# Fitting a nanobody to the toxin CcdB

The surface of CcdB that this nanobody covers is a patchwork of loops, strands and short helical stretches. Exposed arginines and small polar residues lie beside a hydrophobic patch of valine, proline, phenylalanine and leucine.

Target sequence: MNRFDVVRNGDSASQRRVPYLLIVQSELLADFPTHVVVPLIRQKGVGSTPASLLNPRFDIENETLVMFTQQLAGLPKRYLGKLVCNLEAQRNTIVRALDFLFDGI

Starting nanobody (a 118-residue VHH): QVKLEESGGGLVQAGGSLRLSCAASGSTSGVNYMGWFRQAPGKEREFVADIDLAIGDTYYADSVKGRFTIYRDNYKNTVYLQMNSLKPEDTAVYYCNAYIVLGLIHYWGQGTQVTVSS

Numbering is sequential along each chain and follows no antibody scheme. At the start, the binder's CDR2 loop offers D50 and D57 to target R17, while its CDR3 loop covers the hydrophobic patch. All structures here, and all verdicts on binding, are computed rather than measured. Each variant makes replacements in the baseline, the best binder so far.

## 1. Y33->F + D52->N + H106->N

Q: Binder Y33 rests on target R17, D52 grazes target R17 and Q43, and H106 hydrogen-bonds to target D11 while touching A13 and S14. Does the nanobody bind better with Y33->F + D52->N + H106->N?

A: No, it is predicted to bind far worse, and no reliable pose emerges. Losing the histidine's hydrogen bond or the aspartate's charge could matter, but the three effects cannot be separated.

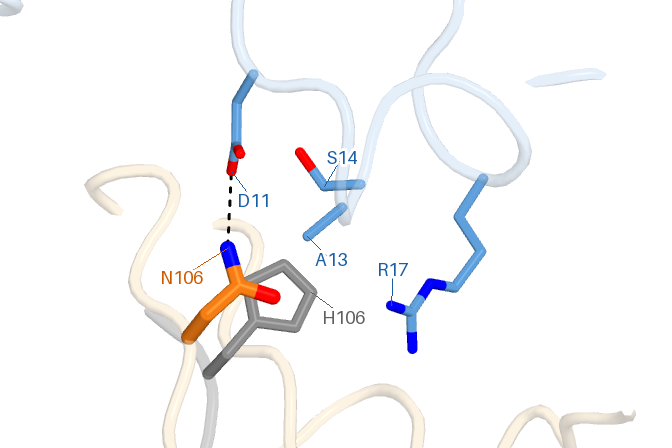
H106->N beside target D11, A13, S14 and R17, with the old side chain gray, the new one orange and target residues blue. In every panel, a dashed line is a polar contact in that particular model; a bond that most other predictions lack is treated as absent in the text.

## 2. L102->R

Q: In CDR3, L102 lies against target Q71 and makes a backbone hydrogen bond to it. How does L102->R compare with the baseline?

A: It probably underperforms by a wide margin, and its placement is uncertain. With the rest of the starting sequence unchanged, a long, charged side chain may be hard to settle beside the hydrophobic patch.

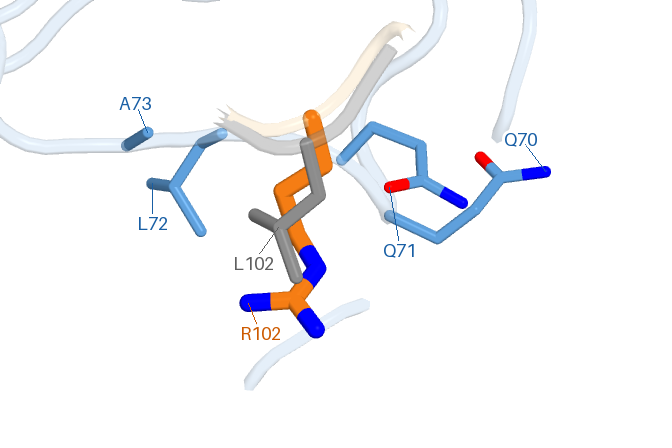
L102->R laid onto the baseline's pose, with target Q70, Q71, L72 and A73.

## 3. V101->I

Q: CDR3's V101 nestles among target V18, P39, F68 and Q71. Does V101->I leave the target bound more firmly?

A: No, about as firmly in the prediction, so valine stays. Isoleucine meets the same neighbors, and binder D57 gains a hydrogen bond to the backbone of target G45. The patch seems to accept an extra carbon without rewarding it.

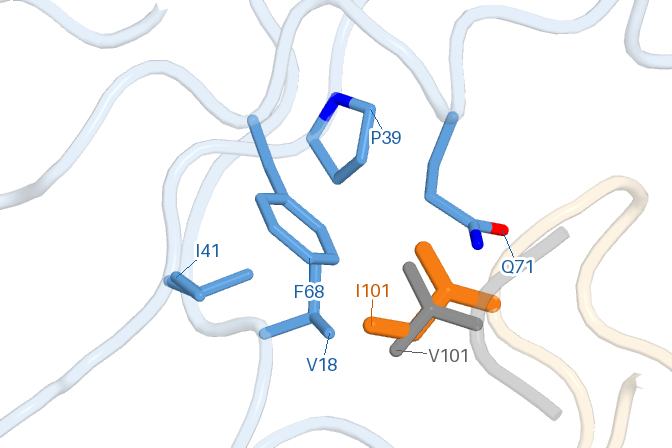
V101->I among target V18, P39, I41, F68 and Q71.

## 4. D50->G

Q: CDR2's D50 sits against target R17 and forms a salt bridge with it. Is binding better with D50->G?

A: No, predicted binding is far worse, with no dependable model of the complex. Glycine removes the side chain altogether, probably depriving the arginine of an important countercharge, and it may also loosen the binder's backbone.

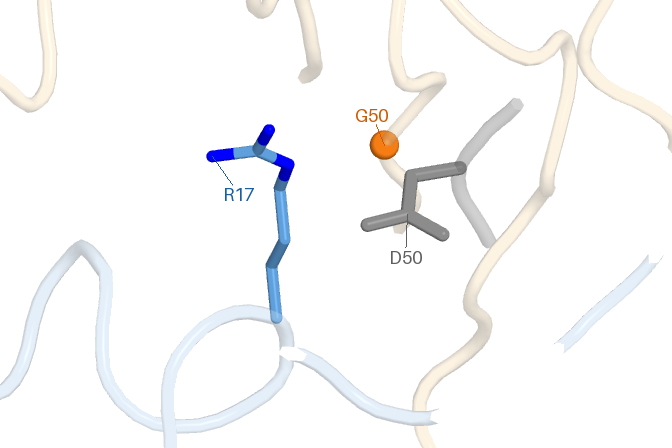
D50->G next to target R17.

## 5. D52->S

Q: D52, also in CDR2, only brushes target R17 and Q43. How does D52->S measure up against the baseline?

A: It probably underperforms, and the binder finds no convincing position. Such light contacts do not explain the loss. The negative charge may help at a distance, or the aspartate may support the loop's shape.

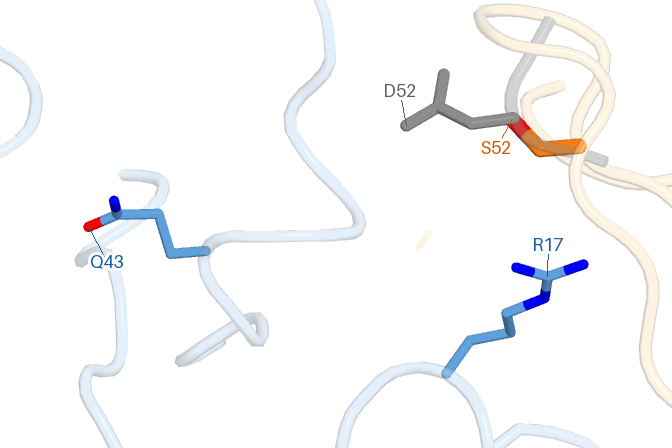
D52->S near target R17 and Q43.

## 6. Y33->F + Y99->L + V101->I

Q: Binder Y33 touches target R17, Y99 touches target S14, and V101 sits among target V18, P39, F68 and Q71. Is CcdB held more firmly with Y33->F + Y99->L + V101->I?

A: No, the computed grip is about the same, and the baseline stands. All three positions keep their partners. Binder L104 trades target Y79 for V18, and binder H106 adds a hydrogen bond to the backbone of target S14, so gains and losses may cancel.

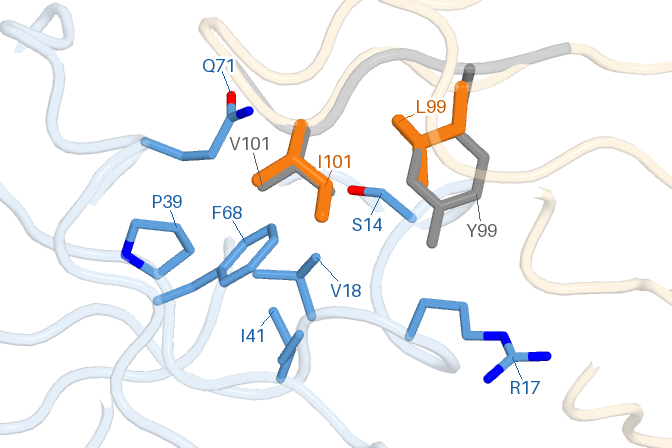
V101->I and Y99->L with target S14, R17, V18, P39, F68 and Q71.

## 7. D52->Q + L102->Y + H106->R

Q: Binder D52 skims target R17 and Q43, L102 holds target Q71, and H106 bonds to target D11 beside A13 and S14. Does D52->Q + L102->Y + H106->R improve binding?

A: No, binding is expected to be far worse, and no trustworthy pose is found. Variant 5 makes the loss of D52 a suspect, and arginine may be too long for the histidine's site, but no replacement can be singled out.

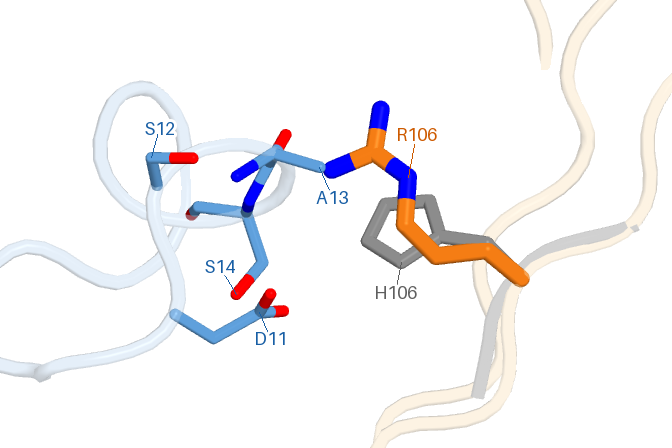
H106->R laid onto the baseline's pose, with target D11, S12, A13 and S14.

## 8. L104->A

Q: CDR3's L104 leans on target L75 and Y79. How does L104->A fare against the baseline?

A: It probably falls far short, and the complex cannot be modelled with confidence. Alanine is likely too short to reach these side chains, giving up the benefit of burying their hydrophobic surfaces away from water.

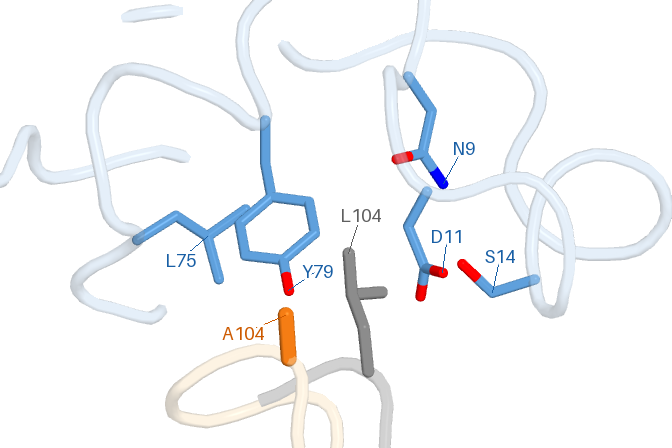
L104->A with target N9, D11, S14, L75 and Y79.

## 9. Y59->R + Y99->R + L102->I

Q: Binder Y59 lies along target R17, R42 and K44, Y99 meets target S14, and L102 holds target Q71. Does Y59->R + Y99->R + L102->I give a firmer hold?

A: No, the predicted hold is much weaker, with no clear binding position. Two new positive charges near an already basic surface plausibly cause repulsion, although the isoleucine could contribute to the loss too.

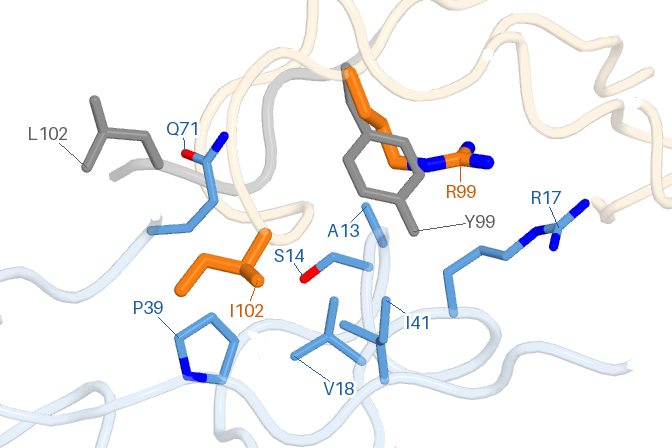
L102->I and Y99->R laid onto the baseline's pose, with target S14, R17, V18, P39 and Q71.

## 10. Y99->F

Q: The ring of Y99 in CDR3 rests against target S14. Does the nanobody bind better with Y99->F?

A: Yes, it is predicted to bind better, and this becomes the baseline. F99 keeps target S14 and adds V18, while binder F37 and W108 both reach target A13. Shedding the polar hydroxyl probably lets the ring settle against the valine and draws its neighbors closer.

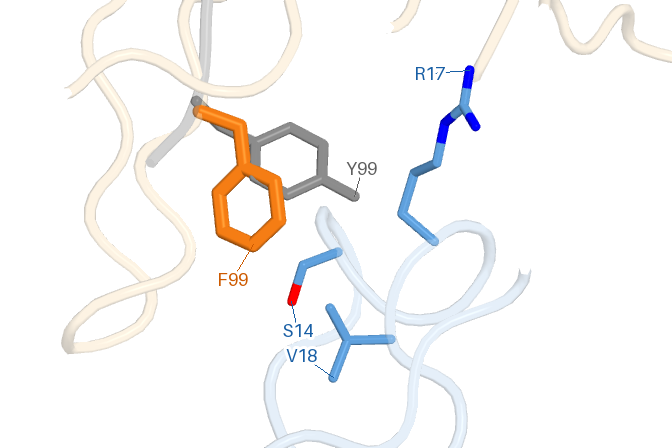
Y99->F beside target S14, R17 and V18.

## 11. V101->I

Q: With F99 in place, binder V101 still contacts target V18, P39, F68 and Q71. How does V101->I compare with the new baseline?

A: It probably matches it, and is not carried forward. The partners are unchanged, again suggesting that either branched hydrophobic side chain covers this patch adequately.

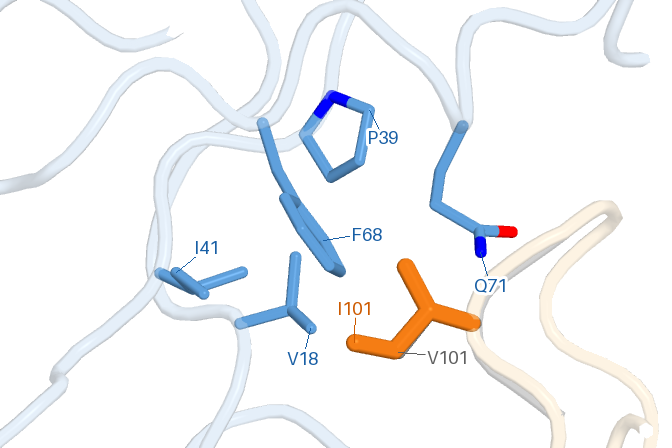
V101->I surrounded by target V18, P39, I41, F68 and Q71.

## 12. Y33->L

Q: CDR1's Y33 lies against target R17. Is the target bound more firmly with Y33->L?

A: No, less firmly, according to the prediction. Leucine still touches the arginine, but binder V101 loses target V18 and binder W108 loses target A13. A flat ring may support arginine's planar end better than a branched chain does, helping to seat the wider interface.

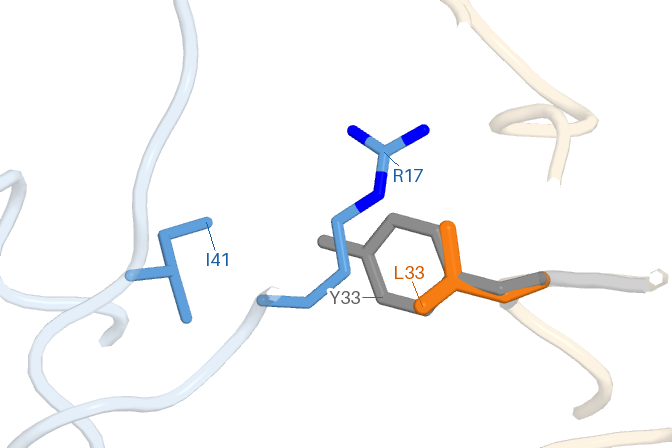
Y33->L with target R17 and I41.

## 13. D50->K + I55->N + L104->T

Q: Binder D50 pairs with target R17, I55 lightly touches target Q43 and G45, and L104 covers target L75 and Y79. Is binding better with D50->K + I55->N + L104->T?

A: No, it is computed to be far worse, and the pose is unresolved. Lysine would turn a salt bridge into repulsion, and threonine offers less hydrophobic surface than leucine. Both readings fit variants 4 and 8, though neither is isolated here.

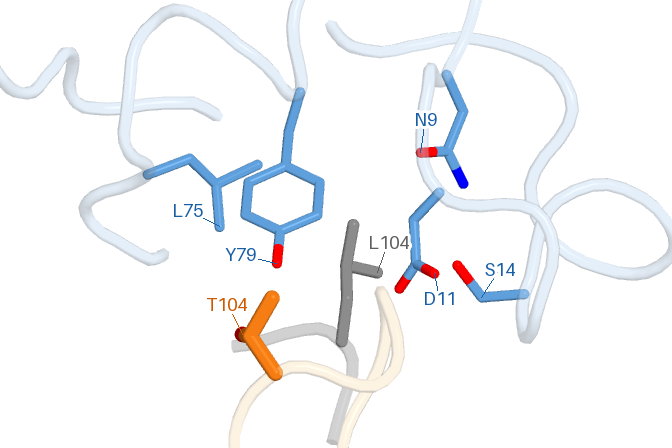
L104->T with target N9, D11, S14, L75 and Y79.

## 14. Y59->F + F99->Y + L104->I

Q: Binder Y59 now contacts target R16, R17, R42 and K44, F99 meets target S14 and V18, and L104 meets target L75 and Y79. How does Y59->F + F99->Y + L104->I perform against the baseline?

A: It probably does far worse. F59 keeps its partners, I104 adds target D11 and binder L102 gains target A73, but Y99 loses target V18 and binder V101 loses target F68. Undoing variant 10 likely accounts for some of the drop, though the contacts do not explain its size.

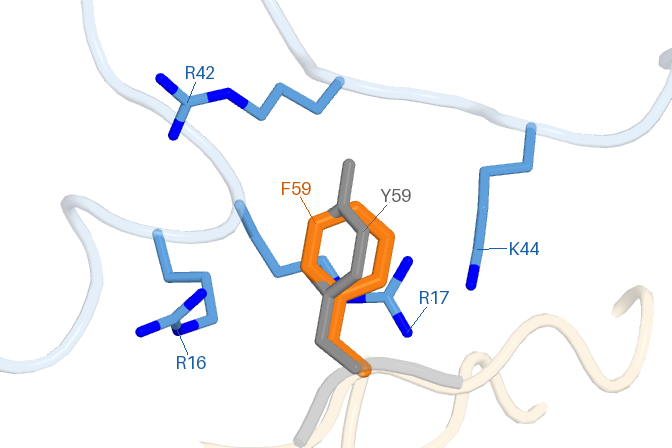
Y59->F among target R16, R17, R42 and K44.

## 15. L102->Y

Q: Binder L102 engages target Q71 through close contact and a backbone hydrogen bond. Does L102->Y leave CcdB more firmly bound?

A: Yes, modelled binding is firmer, and Y102 joins F99 in the baseline. Tyrosine keeps both interactions and extends onto target L72 and A73, so its broad ring probably covers surface that leucine leaves bare. This suggests that the accompanying replacements were the trouble in variant 7, although the baseline differed.

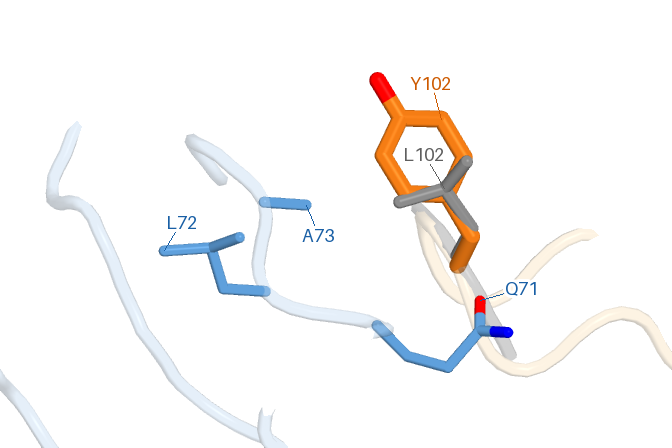
L102->Y alongside target Q71, L72 and A73.

## 16. Y33->F

Q: Binder Y33 still rests on target R17. Does the nanobody bind better with Y33->F alone?

A: No, predicted binding is worse. F33 keeps the arginine contact and binder L104 gains target V18, so the contacts offer no explanation. The hydroxyl may be useful in these polar surroundings.

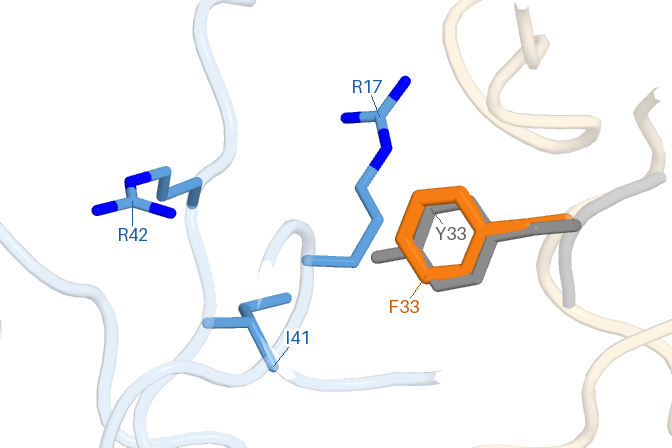
Y33->F near target R17, I41 and R42.

## 17. Y33->F + V101->I + Y102->R

Q: Binder Y33 meets target R17, V101 sits among target V18, P39, F68 and Q71, and Y102 spans target Q71 to A73, with a backbone hydrogen bond to Q71. How does Y33->F + V101->I + Y102->R compare with the baseline?

A: It probably outperforms it, and all three replacements are carried forward. F33 and I101 keep their partners. R102 still touches target Q71, but its hydrogen bond goes to the backbone of target L72, and binder L104 gains target V18 and L21. CDR2 gives a little ground: D50 keeps only its salt bridge to target R17, I55 leaves target Q43, and D57 loses its hydrogen bond to the backbone of target K44.

Alone on earlier baselines, F33 is unfavorable, I101 neutral and R102 strongly unfavorable. The gain therefore seems to depend on context, perhaps through a reseating of CDR3, and no single replacement earns the credit.

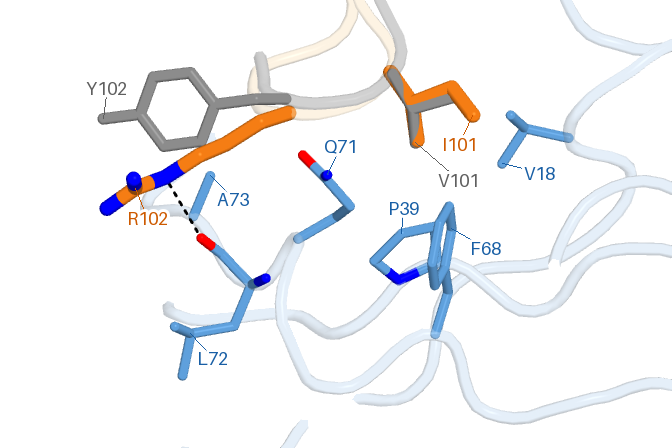
V101->I and Y102->R with target V18, P39, F68, Q71, L72 and A73.

## 18. F99->L

Q: Binder F99 presses against target S14 and V18. Is the hold firmer with F99->L?

A: No, it is expected to be much weaker. L99 loses target V18 and binder L104 loses target L21, although the CDR2 contacts lost in variant 17 return. Leucine apparently lacks the ring's reach. It may pass unnoticed in variant 6 because the tyrosine it replaces there also misses V18.

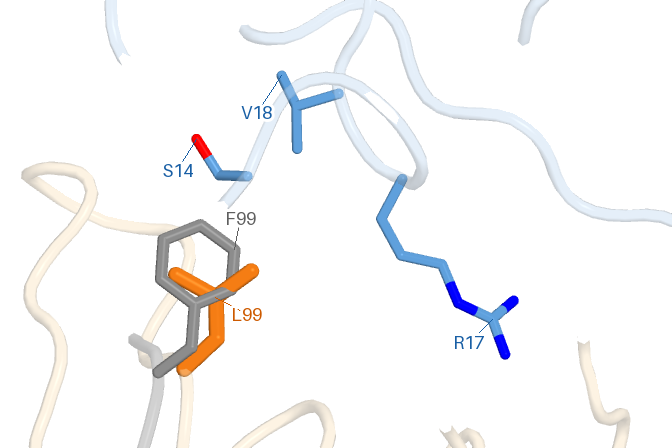
F99->L beside target S14, R17 and V18.

## 19. H106->Y

Q: CDR3's H106 hydrogen-bonds to target D11 and lies against A13 and S14. Does the nanobody bind better with H106->Y?

A: No, it is predicted to bind far worse. Y106 retains only target A13, binder F37 loses that same residue, and binder D57 loses its salt bridge and backbone hydrogen bond to target R17. New contacts evidently do not compensate: D50 forms a salt bridge with target R16, F99 touches target R17, and I101 touches target I41. The larger ring probably fits this polar loop poorly and shifts the binder.

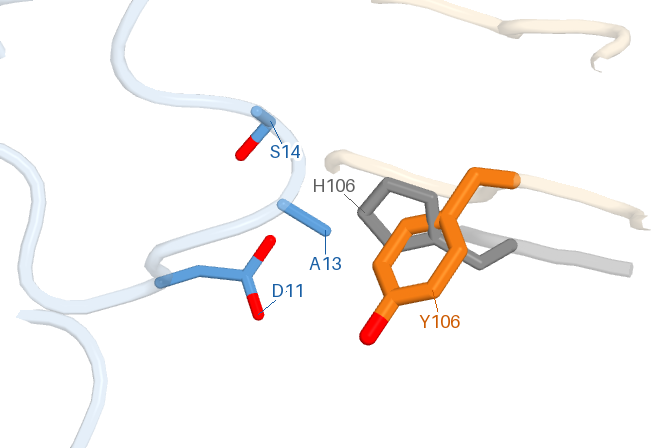
H106->Y with target D11, A13 and S14.

## What CcdB wants from a binder

The best design is variant 17, which differs from the start by Y33->F + Y99->F + V101->I + L102->R. It is predicted to bind far better than the starting nanobody, with a confidently modelled interface.

Final sequence: QVKLEESGGGLVQAGGSLRLSCAASGSTSGVNFMGWFRQAPGKEREFVADIDLAIGDTYYADSVKGRFTIYRDNYKNTVYLQMNSLKPEDTAVYYCNAFIIRGLIHYWGQGTQVTVSS

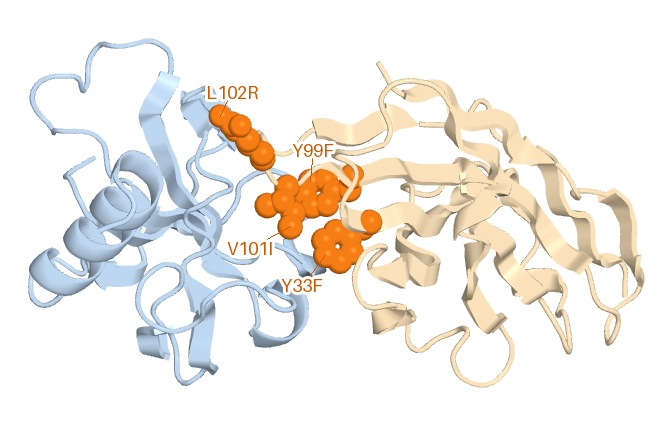
The whole final complex, with the target pale blue, the binder pale orange and the side chains that differ from the start as orange spheres.

The predictions favor acidic and aromatic side chains around the target's arginines. Binder D50 and D57 form salt bridges with target R17, a ring at binder position 33 lies against it, and binder F47 and Y59 flank target R16. At position 33, tyrosine beats both single replacements, and phenylalanine is carried forward only in combination. Binder D52 is worth keeping despite its slight contact.

On the hydrophobic patch, they favor phenylalanine at binder position 99 to reach target V18, valine or isoleucine at 101 against target P39 and F68, and leucine at 104 over target L75 and Y79. Binder position 102 appears to benefit from reaching target L72, with tyrosine or, in suitable company, arginine. At 106, histidine and its hydrogen bond to target D11 remain the preferred choice.

The predictions argue against removing CDR2's acids at 50 and 52, shrinking F99 or L104, and replacing H106. Positive charges facing the target's arginines also look risky, though that evidence comes only from combined replacements.